Shaping an antibody Fv against a bacterial dehydratase

A tryptophan lies on a strand at the surface of the target, its broad ring accompanied by leucine and isoleucine side chains and by a loop bearing methionine and aspartate. This site belongs to the 3-hydroxymyristoyl/3-hydroxydecanoyl-(acyl carrier protein) dehydratase from Desulfuromonadales, and the binder is an antibody Fv with a heavy and a light chain.

Target sequence: MEPLSLPIEAEELVPHRLPMRLVDRLLEIDGRNGIVAAQVVAACPLVDEGGKLEDIAFIELMAQGYAALKGYLDRLQNRPVRQGFLVGIKKMHRFGAVFVGDQLLIKIRTLAELDDFAVAEGEVWCMDTLVAHGEVKVWIN

Starting design: VH: QVQLQESGPGLVKPSQTLSLTCSFSGFSKHFQKLPQGWIRQPSGKGLEWLAYIHFDGSADYNPSLKSRLTISKDTSKNQVSLKITSVTAADTAVYFCARVFFWMLSYWGQGTLVTVSS VL: DIQMTQSTSSLSASVGDRVTITCRASQRINERLAWYQQKPGKAVKLLIYYADLLYSGVPSRFSGSGSGTDYTLTISSLQQEDFATYFCQQHLSQPWTFGQGTKLEIK

Predicted complex (target, then binder):
């Protein structure tokens, strides 16, 4: 069994590709929780004309953050990376603006997993400022 | 803007207790309640982590100094305090308070010199 | 405890030079390494975290790299304001430990 080192590129953990892959790397894992890095790039389709990250992008960041975490855990157990689908938003709060060039850390906490269904809590941090918090439901094929 | 300011006695005699206070401001109102910490730098030497205190009041201490350290906070005054008991000349250092972010030190105060001398 | 070693205590360079500062960990730290800038009379500044992520407001001439036990901070074109002492810190596990520092002197 080949060990997986951290940090690891998100491209190895999720099926998403640029420009819609918003997350860059899985940095840390602790049980079913993790920290994911994402830098906002100009090519991101979810930025507005002024370079501001649109509100819906925070939900996508949380969903892709969970997907990276789950992809790592699956690979650690020699399972293939599976497709995940965002199927619900339980909570979403935005506390600050994010712009092109900003470096984000996304903290993901797995709240529940049953069969192919998961609920994850996400926090999006820009430096030491919490800019968004939410809970997402993901169905994993 | 986060701002941190250390205050301390300047001079402490051996065997006494060193008390330090960090006053902070500019923290976000959006659930952002990051830990605070203390680091010291003896003259001509490297930095040494002393303690972190979390929002819930729990604390982490450097094991090499744990028996002599107490970190506490007063949320009503936006202050974090550190006490070091039974000081010796080895405790002479510049003392920094800092804001902790994912176990990194994102904002530091300017430091306060404490000299332990007879 | 994880020991952090900066083998060079002092380094001289001219404005415009490319400067590299190194840091070695006594064990693998999974790229959980930060770099700080310290100037006399000023608050210490975080420059780099997770080995290569640039903290906001830090000039792009600063970059970090490395893996395993060996890490570097690079200043691609040295400026007058970059005269300072630079410290690494591992943020993998307690106790959080720092390198001894590298003082960058501008000729």
């Amino acid at each position: 069994m080949e060990p997986l080192s951290l940090p690891i590129e998100a491209e190895e953990l999720v099926p998403h590709r640029l420009p819609m892959r918003l997350v860059d790397r899985l940095l840390e894992i602790d049980g079913r929780n993790g920290i994911v890095a994402a830098q906002v790039v100009a090519a991101c389709p979810l930025v507005d004309e002024g370079g501001k990250l649109e509100d819906i992008a925070f939900i996508e960041l949380m969903a892709q953050g969970y997907a990276a975490l789950k992809g790592y855990l699956d690979r650690l157990q020699n399972r293939p990376v599976r497709q995940g689908f965002l199927v619900g938003i339980k909570k979403m709060h935005r506390f600050g603006a994010v712009f092109v060039g900003d470096q984000l850390l996304i903290k993901i906490r797995t709240l529940a997993e049953l069969d192919d269904f998961a609920v994850a809590e996400g926090e999006v941090w820009c430096m030491d400022t919490l800019v968004a918090h939410g809970e997402v439901k993901v169905w994993i094929n | 803007q986060v701002q941190l300011q250390e205050s301390g006695p300047g001079l402490v005699k051996p065997s006494q207790t060193l008390s330090l206070t960090c006053s902070f401001s500019g923290f976000s109102k959006h659930f952002q309640k990051l830990p605070q910490g203390w680091i010291r730098q003896p003259s001509g030497k490297g930095l040494e982590w002393l303690a972190y205190i979390h929002f819930d009041g729990s604390a982490d201490y450097n094991p090499s100094l744990k028996s002599r350290l107490t970190i506490s906070k007063d949320t009503s005054k936006n202050q974090v305090s550190l006490k070091i008991t039974s000081v010796t000349a080895a405790d002479t250092a510049v003392y920094f308070c800092a804001r902790v972010f994912f176990w990194m030190l994102s904002y530091w105060g300017q430091g306060t010199l404490v000299t332990v001398s007879s | 405890d994880i020991q952090m070693t900066q083998s060079t205590s002092s380094l001289s360079a001219s404005v415009g030079d490319r400067v590299t500062i190194t840091c070695r960990a006594s064990q693998r730290i999974n790229e959980r390494l930060a770099w700080y800038q310290q100037k006399p009379g000023k608050a210490v500044k975080l420059l780099i975290y997770y080995a290569d992520l640039l903290y906001s407001g830090v000039p792009s001439r600063f970059s970090g790299s490395g893996s395993g036990t060996d890490y570097t901070l690079t200043i691609s074109s040295l400026q007058q304001e970059d005269f300072a002492t630079y410290f690494c810190q591992q943020h993998l596990s307690q106790p959080w430990t720092f390198g001894q520092g590298t003082k960058l002197e501008i000729k």

Every structure here, and every verdict on whether binding rises, falls or holds, is computed rather than measured. Residues are numbered sequentially along each chain, not by an antibody scheme, and those marked heavy or light are the binder's. Each mutant is built from and compared with the reference, meaning the best design so far.

1. Q: Is there any binding penalty from threonine in place of heavy Lys29 together with tyrosine in place of heavy Phe101? A: None; the prediction is a bonus. Heavy position 29, in CDR-H1, has no steady target contact before or after. Heavy Phe101, in CDR-H3, rests against target Leu105, Trp125, Met127 and Asp128. Tyrosine keeps that packing and adds a hydrogen bond to the backbone of target Met127. A ring that fits the same space while offering a hydroxyl plausibly helps, though the two substitutions are not tested apart. Both enter the reference.

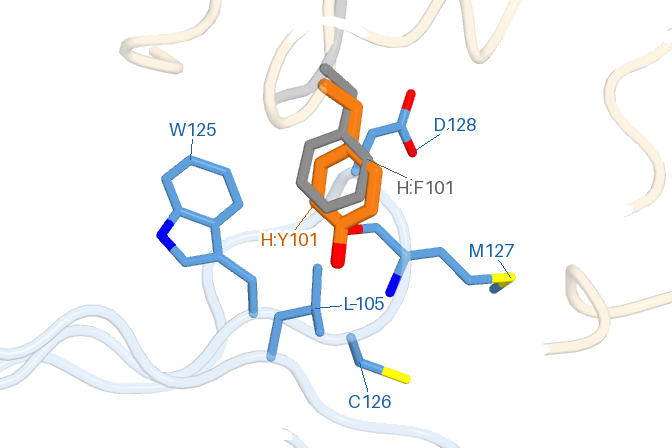
Tyrosine in place of heavy Phe101, with the old side chain gray, the new one orange, and target Leu105, Trp125, Cys126, Met127 and Asp128 blue. The close-ups each come from a single predicted structure, whose polar contacts are dashed; only those that persist from model to model count as bonds in the text.

2. Q: What is the call on leucine in place of heavy Phe102: keep, cut or indifferent? A: Cut; predicted binding worsens greatly. In the reference, this CDR-H3 phenylalanine nestles among target Ile35, Leu105, Lys107 and Trp125. With leucine, the complex cannot be modelled with confidence, so there are no new contacts to read. Leucine is also hydrophobic, which suggests that this patch needs the reach and flat face of the ring.

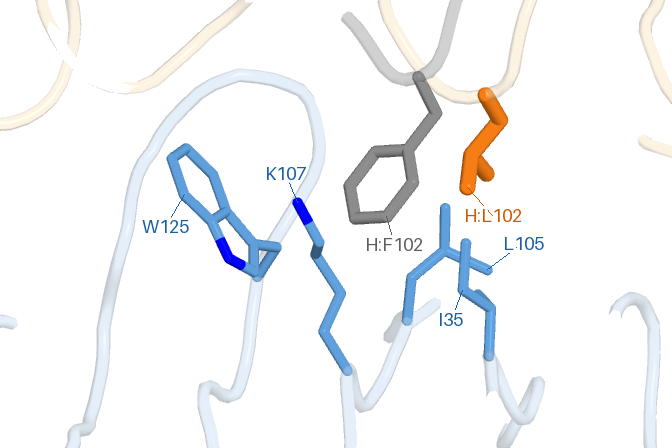
Leucine in place of heavy Phe102, with target Ile35, Leu105, Lys107 and Trp125.

3. Q: Is the mutant with alanine in place of light Glu31 a weaker or stronger partner for the target? A: Stronger, by prediction. This CDR-L1 position touches target Pro7 with either side chain. Proline offers no charge to pair with glutamate, so a small nonpolar residue may make the same contact without the cost of drawing a carboxylate out of water. The alanine is carried forward.

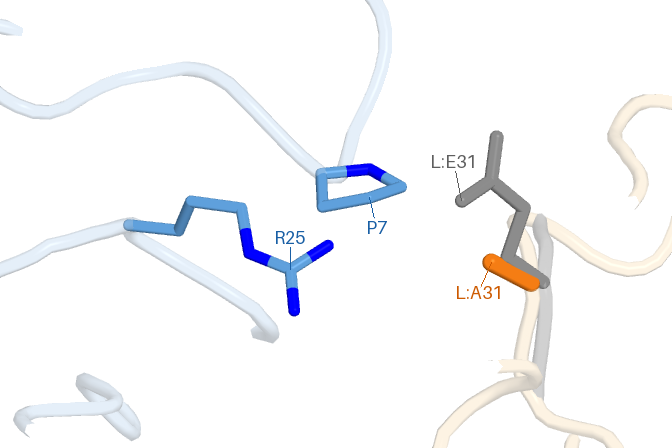
Alanine in place of light Glu31, with target Pro7 and Arg25.

4. Q: Which direction does binding move with serine in place of heavy Met104? A: Upward, as computed. Neither residue makes steady contact with the target, so the contacts do not explain the gain. A small polar side chain might suit the shape or exposure of CDR-H3, but that is conjecture. The serine joins the reference.

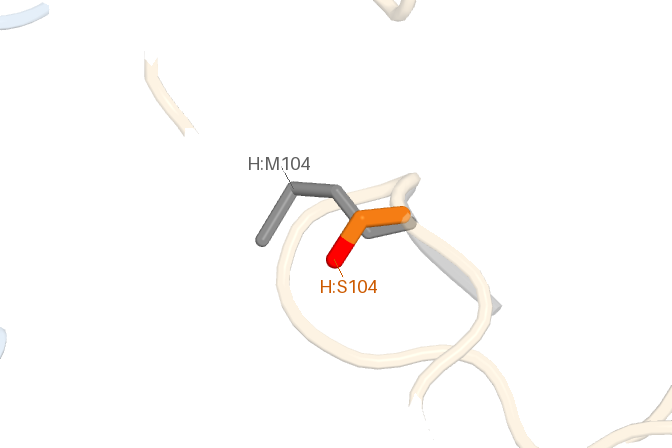
Serine in place of heavy Met104, with no target residue near enough to be drawn.

5. Q: Are lysines in place of heavy Phe27 and heavy Tyr107 bad news for binding? A: No, the predicted news is neutral. Heavy position 27, in CDR-H1, has no lasting contact with the target in either form. Heavy Tyr107, in CDR-H3, leans on target Asp128, whereas lysine only grazes it. Placing a positive charge near an aspartate evidently does not guarantee a salt bridge. Neither substitution is kept.

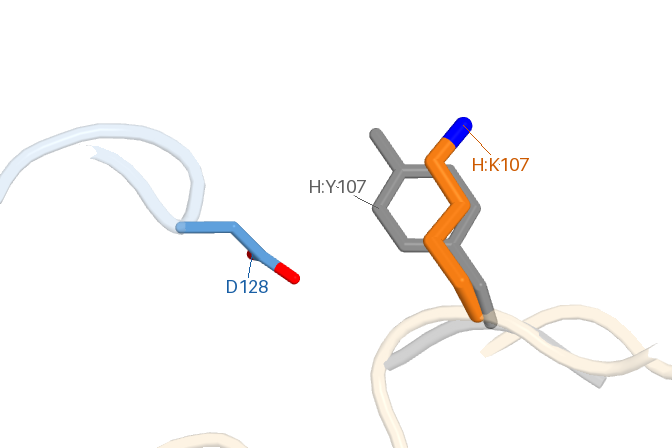
Lysine in place of heavy Tyr107, with target Asp128.

6. Q: Suppose isoleucine stands in place of heavy Lys33. Does the Fv become a poorer binder? A: Yes, it is predicted to be poorer. The CDR-H1 lysine only brushes target Trp125, while isoleucine packs against it, so the contacts alone do not account for the loss. Perhaps the branched side chain strains the loop, or the lysine's charge is useful at a distance. The reference retains lysine.

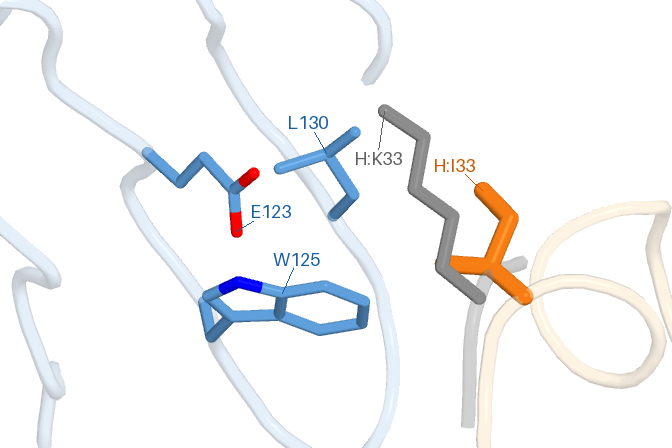
Isoleucine in place of heavy Lys33, with target Glu123, Trp125 and Leu130.

7. Q: Does phenylalanine in place of light His91 carry a binding penalty? A: None is predicted, and no bonus either. The CDR-L3 histidine has no steady hold on the target, and phenylalanine just reaches target Glu28. Elsewhere, heavy Arg99 comes to rest against target Asp128. These additions seem too marginal to matter, and the histidine stays.

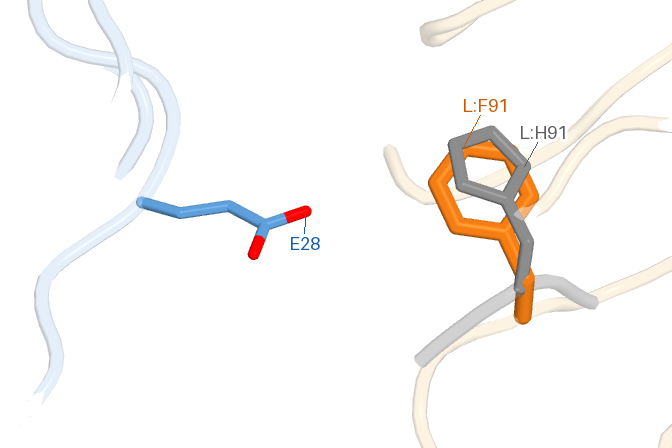
Phenylalanine in place of light His91, with target Glu28.

8. Q: Keep, cut or indifferent: how does glutamine in place of light Arg32 fare? A: Indifferent; modelled binding is about flat. The CDR-L1 arginine lies against target Glu28 and forms a salt bridge with it. Glutamine preserves the packing but loses the bridge. The charge pair appears to be worth little, as is common where water competes for both partners. The reference is unchanged.

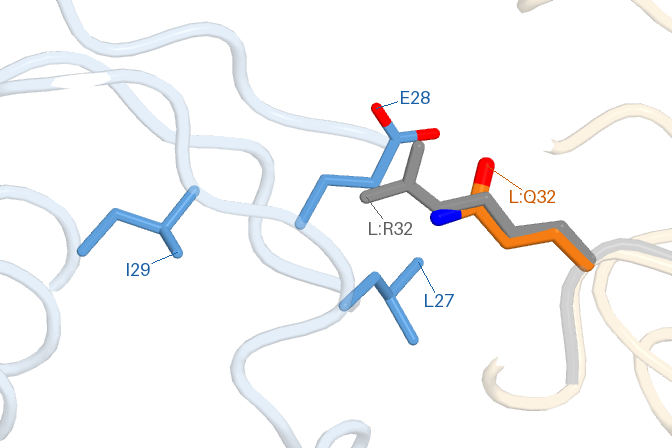
Glutamine in place of light Arg32, with target Leu27, Glu28 and Ile29.

9. Q: With tyrosine in place of heavy Phe27 and leucine in place of light Tyr55, is the Fv a weaker or stronger partner? A: Weaker, the prediction says. Heavy position 27 still makes no steady contact. Light Tyr55, in CDR-L2, hydrogen-bonds to target Asp128 in the reference; leucine has no hydroxyl and settles against target Met127 instead. The lost bond is a reasonable suspect, although the heavy substitution may share the blame. Both are dropped.

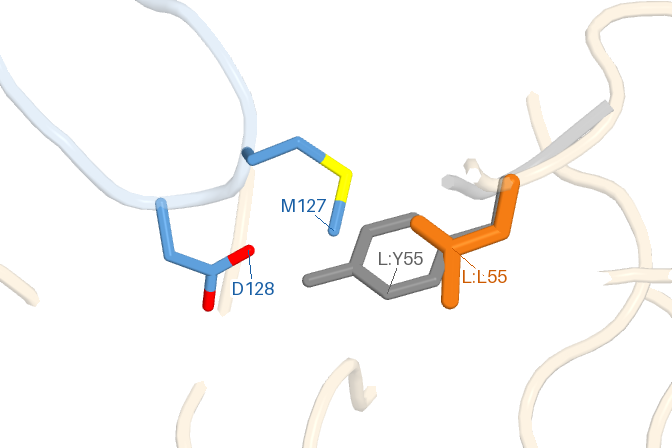
Leucine in place of light Tyr55, with target Met127 and Asp128.

10. Q: Which way does binding move with tyrosine in place of heavy Phe102 and isoleucine in place of light Ser56? A: Steeply downward, by computation. In the reference, heavy Phe102 sits among target Ile35, Leu105, Lys107 and Trp125, while light Ser56, in CDR-L2, touches target Met127. The mutant yields no trustworthy placement on the target. A hydroxyl may be hard to accommodate in the largely hydrophobic patch, which fits the earlier sensitivity to leucine there, but the bulkier isoleucine could also interfere. Neither is adopted.

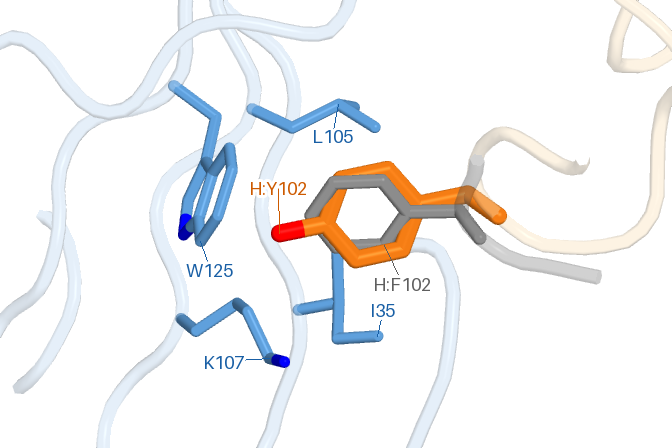
Tyrosine in place of heavy Phe102, with target Ile35, Leu105, Lys107 and Trp125.

11. Q: Is it bad news for binding to have phenylalanine in place of heavy Leu34 and lysine in place of light Asn30? A: Yes, predicted binding suffers badly. Heavy Leu34, in CDR-H1, spans target Trp125 and Asp128. Phenylalanine keeps only the tryptophan contact, and heavy Arg99 now meets the aspartate. Light position 30, in CDR-L1, skims target Leu6 and Pro7 either way. The larger ring may disturb a close fit, though an effect of the added charge cannot be excluded. The reference stands.

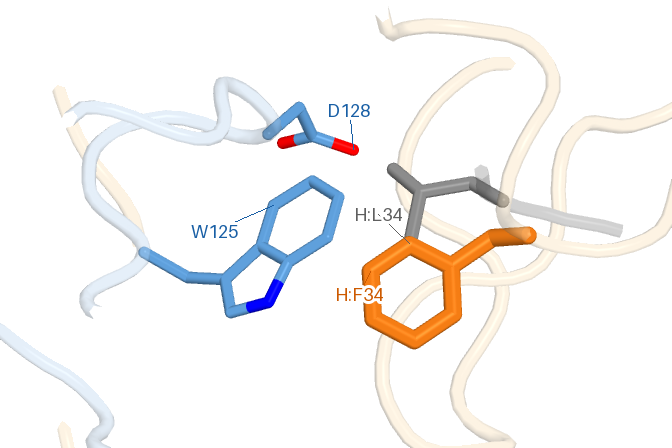
Phenylalanine in place of heavy Leu34, with target Trp125 and Asp128.

12. Q: Suppose the Fv has tyrosine in place of heavy Phe31 and lysine in place of heavy Tyr107. Is it a poorer binder? A: No, it is expected to be about as good as before. Neither ring at heavy position 31, in CDR-H1, engages the target steadily. Lysine again gives up most of the contact that heavy Tyr107 makes with target Asp128, while light Tyr55 gains packing on that aspartate. This second neutral result suggests that heavy position 107 is tolerant. Neither substitution is carried forward.

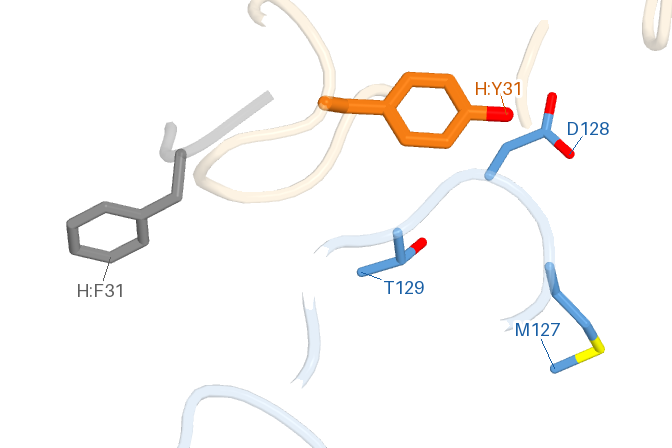
Tyrosine in place of heavy Phe31, with the old binder laid onto the new pose beside target Met127, Asp128 and Thr129.

13. Q: Any binding penalty from glycine in place of heavy Trp103 plus glutamine in place of light Arg32? A: None; computed binding improves. Glutamine again keeps the packing on target Glu28 without the salt bridge. Alone it is neutral against this same reference, so the gain points to the glycine or to the combination. Heavy position 103 has no steady target contact in either form, leaving the cause unclear. Less bulk and a freer backbone may help CDR-H3 seat the neighbouring heavy Phe102. Both substitutions are kept.

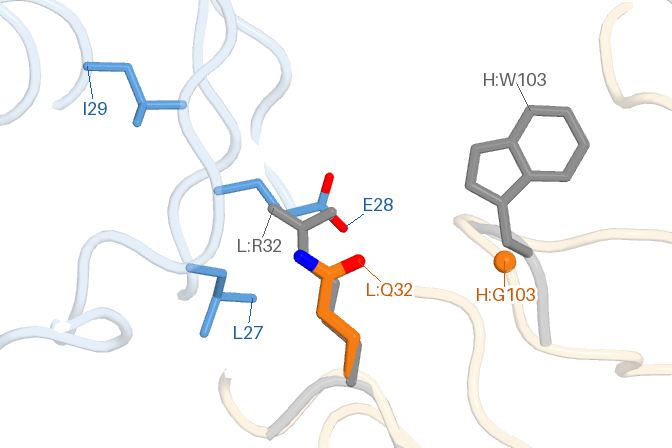
Glutamine in place of light Arg32 and glycine in place of heavy Trp103, with target Leu27, Glu28 and Ile29.

14. Q: What is the call on threonine in place of heavy Tyr101 with isoleucine in place of light Asp52: keep, cut or indifferent? A: Cut; predicted binding falls sharply. Heavy Tyr101 covers target Leu105, Trp125 and Asp128, but the short threonine reaches only the aspartate. Light Asp52, in CDR-L2, forms a salt bridge with target Arg25, which isoleucine can merely lie against. Either loss could matter, and this mutant does not separate them. Neither substitution is retained.

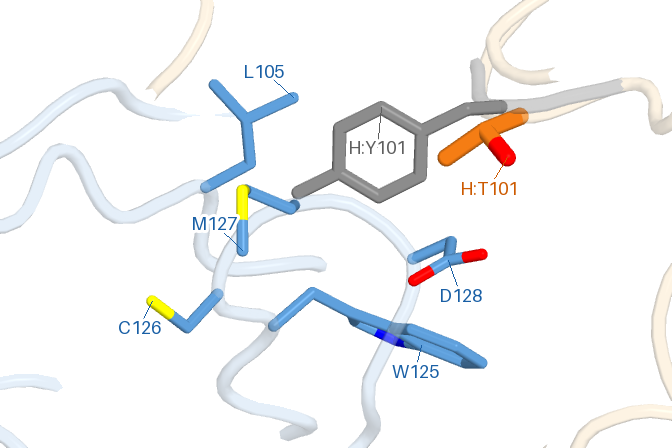
Threonine in place of heavy Tyr101, with target Leu105, Trp125, Cys126, Met127 and Asp128.

The best design overall is mutant 13, which carries heavy Thr29, Tyr101, Gly103 and Ser104 with light Ala31 and Gln32. Its interface is modelled with confidence, and it is predicted to bind far better than the starting design.

Final design: VH: QVQLQESGPGLVKPSQTLSLTCSFSGFSTHFQKLPQGWIRQPSGKGLEWLAYIHFDGSADYNPSLKSRLTISKDTSKNQVSLKITSVTAADTAVYFCARVYFGSLSYWGQGTLVTVSS VL: DIQMTQSTSSLSASVGDRVTITCRASQRINAQLAWYQQKPGKAVKLLIYYADLLYSGVPSRFSGSGSGTDYTLTISSLQQEDFATYFCQQHLSQPWTFGQGTKLEIK

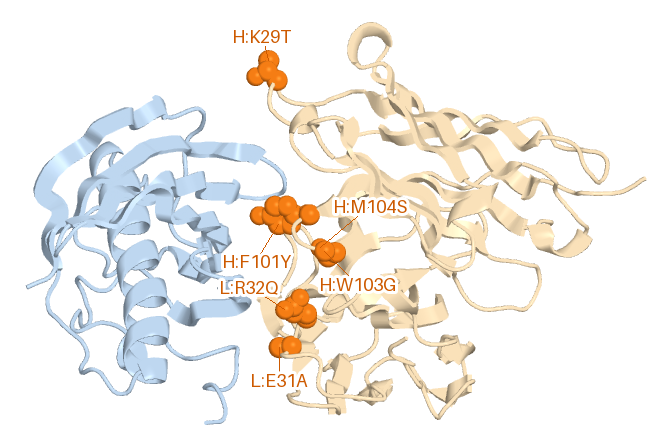
The whole final complex, with the target pale blue, the binder pale orange, and side chains that differ from the start as orange spheres.

The predictions favor aromatic rings from CDR-H3 over target Leu105 and Trp125: phenylalanine at heavy 102 and tyrosine at heavy 101. The tyrosine's packing on these residues persists in the final model, although its hydrogen bond to target Met127 does not. Beside them, leucine at heavy 34 spans target Trp125 and Asp128.

Around this centre, the favored design offers polar partners. Heavy Ser106 and light Tyr55 hydrogen-bond to target Asp128, light Tyr50 hydrogen-bonds to target Glu28, and light Asp52 pairs with target Arg25, though none is tested alone. Small residues are favored at light 31 and heavy 104, and probably at heavy 103, while light 32 needs no positive charge.

The predictions argue against replacing heavy Phe102, even with a similar residue, and against isoleucine at heavy 33 despite its added packing. On the less certain evidence of paired substitutions, they also discourage enlarging heavy Leu34, removing the ring at heavy 101, and trading the polar groups at light 52 and 55 for purely hydrophobic side chains.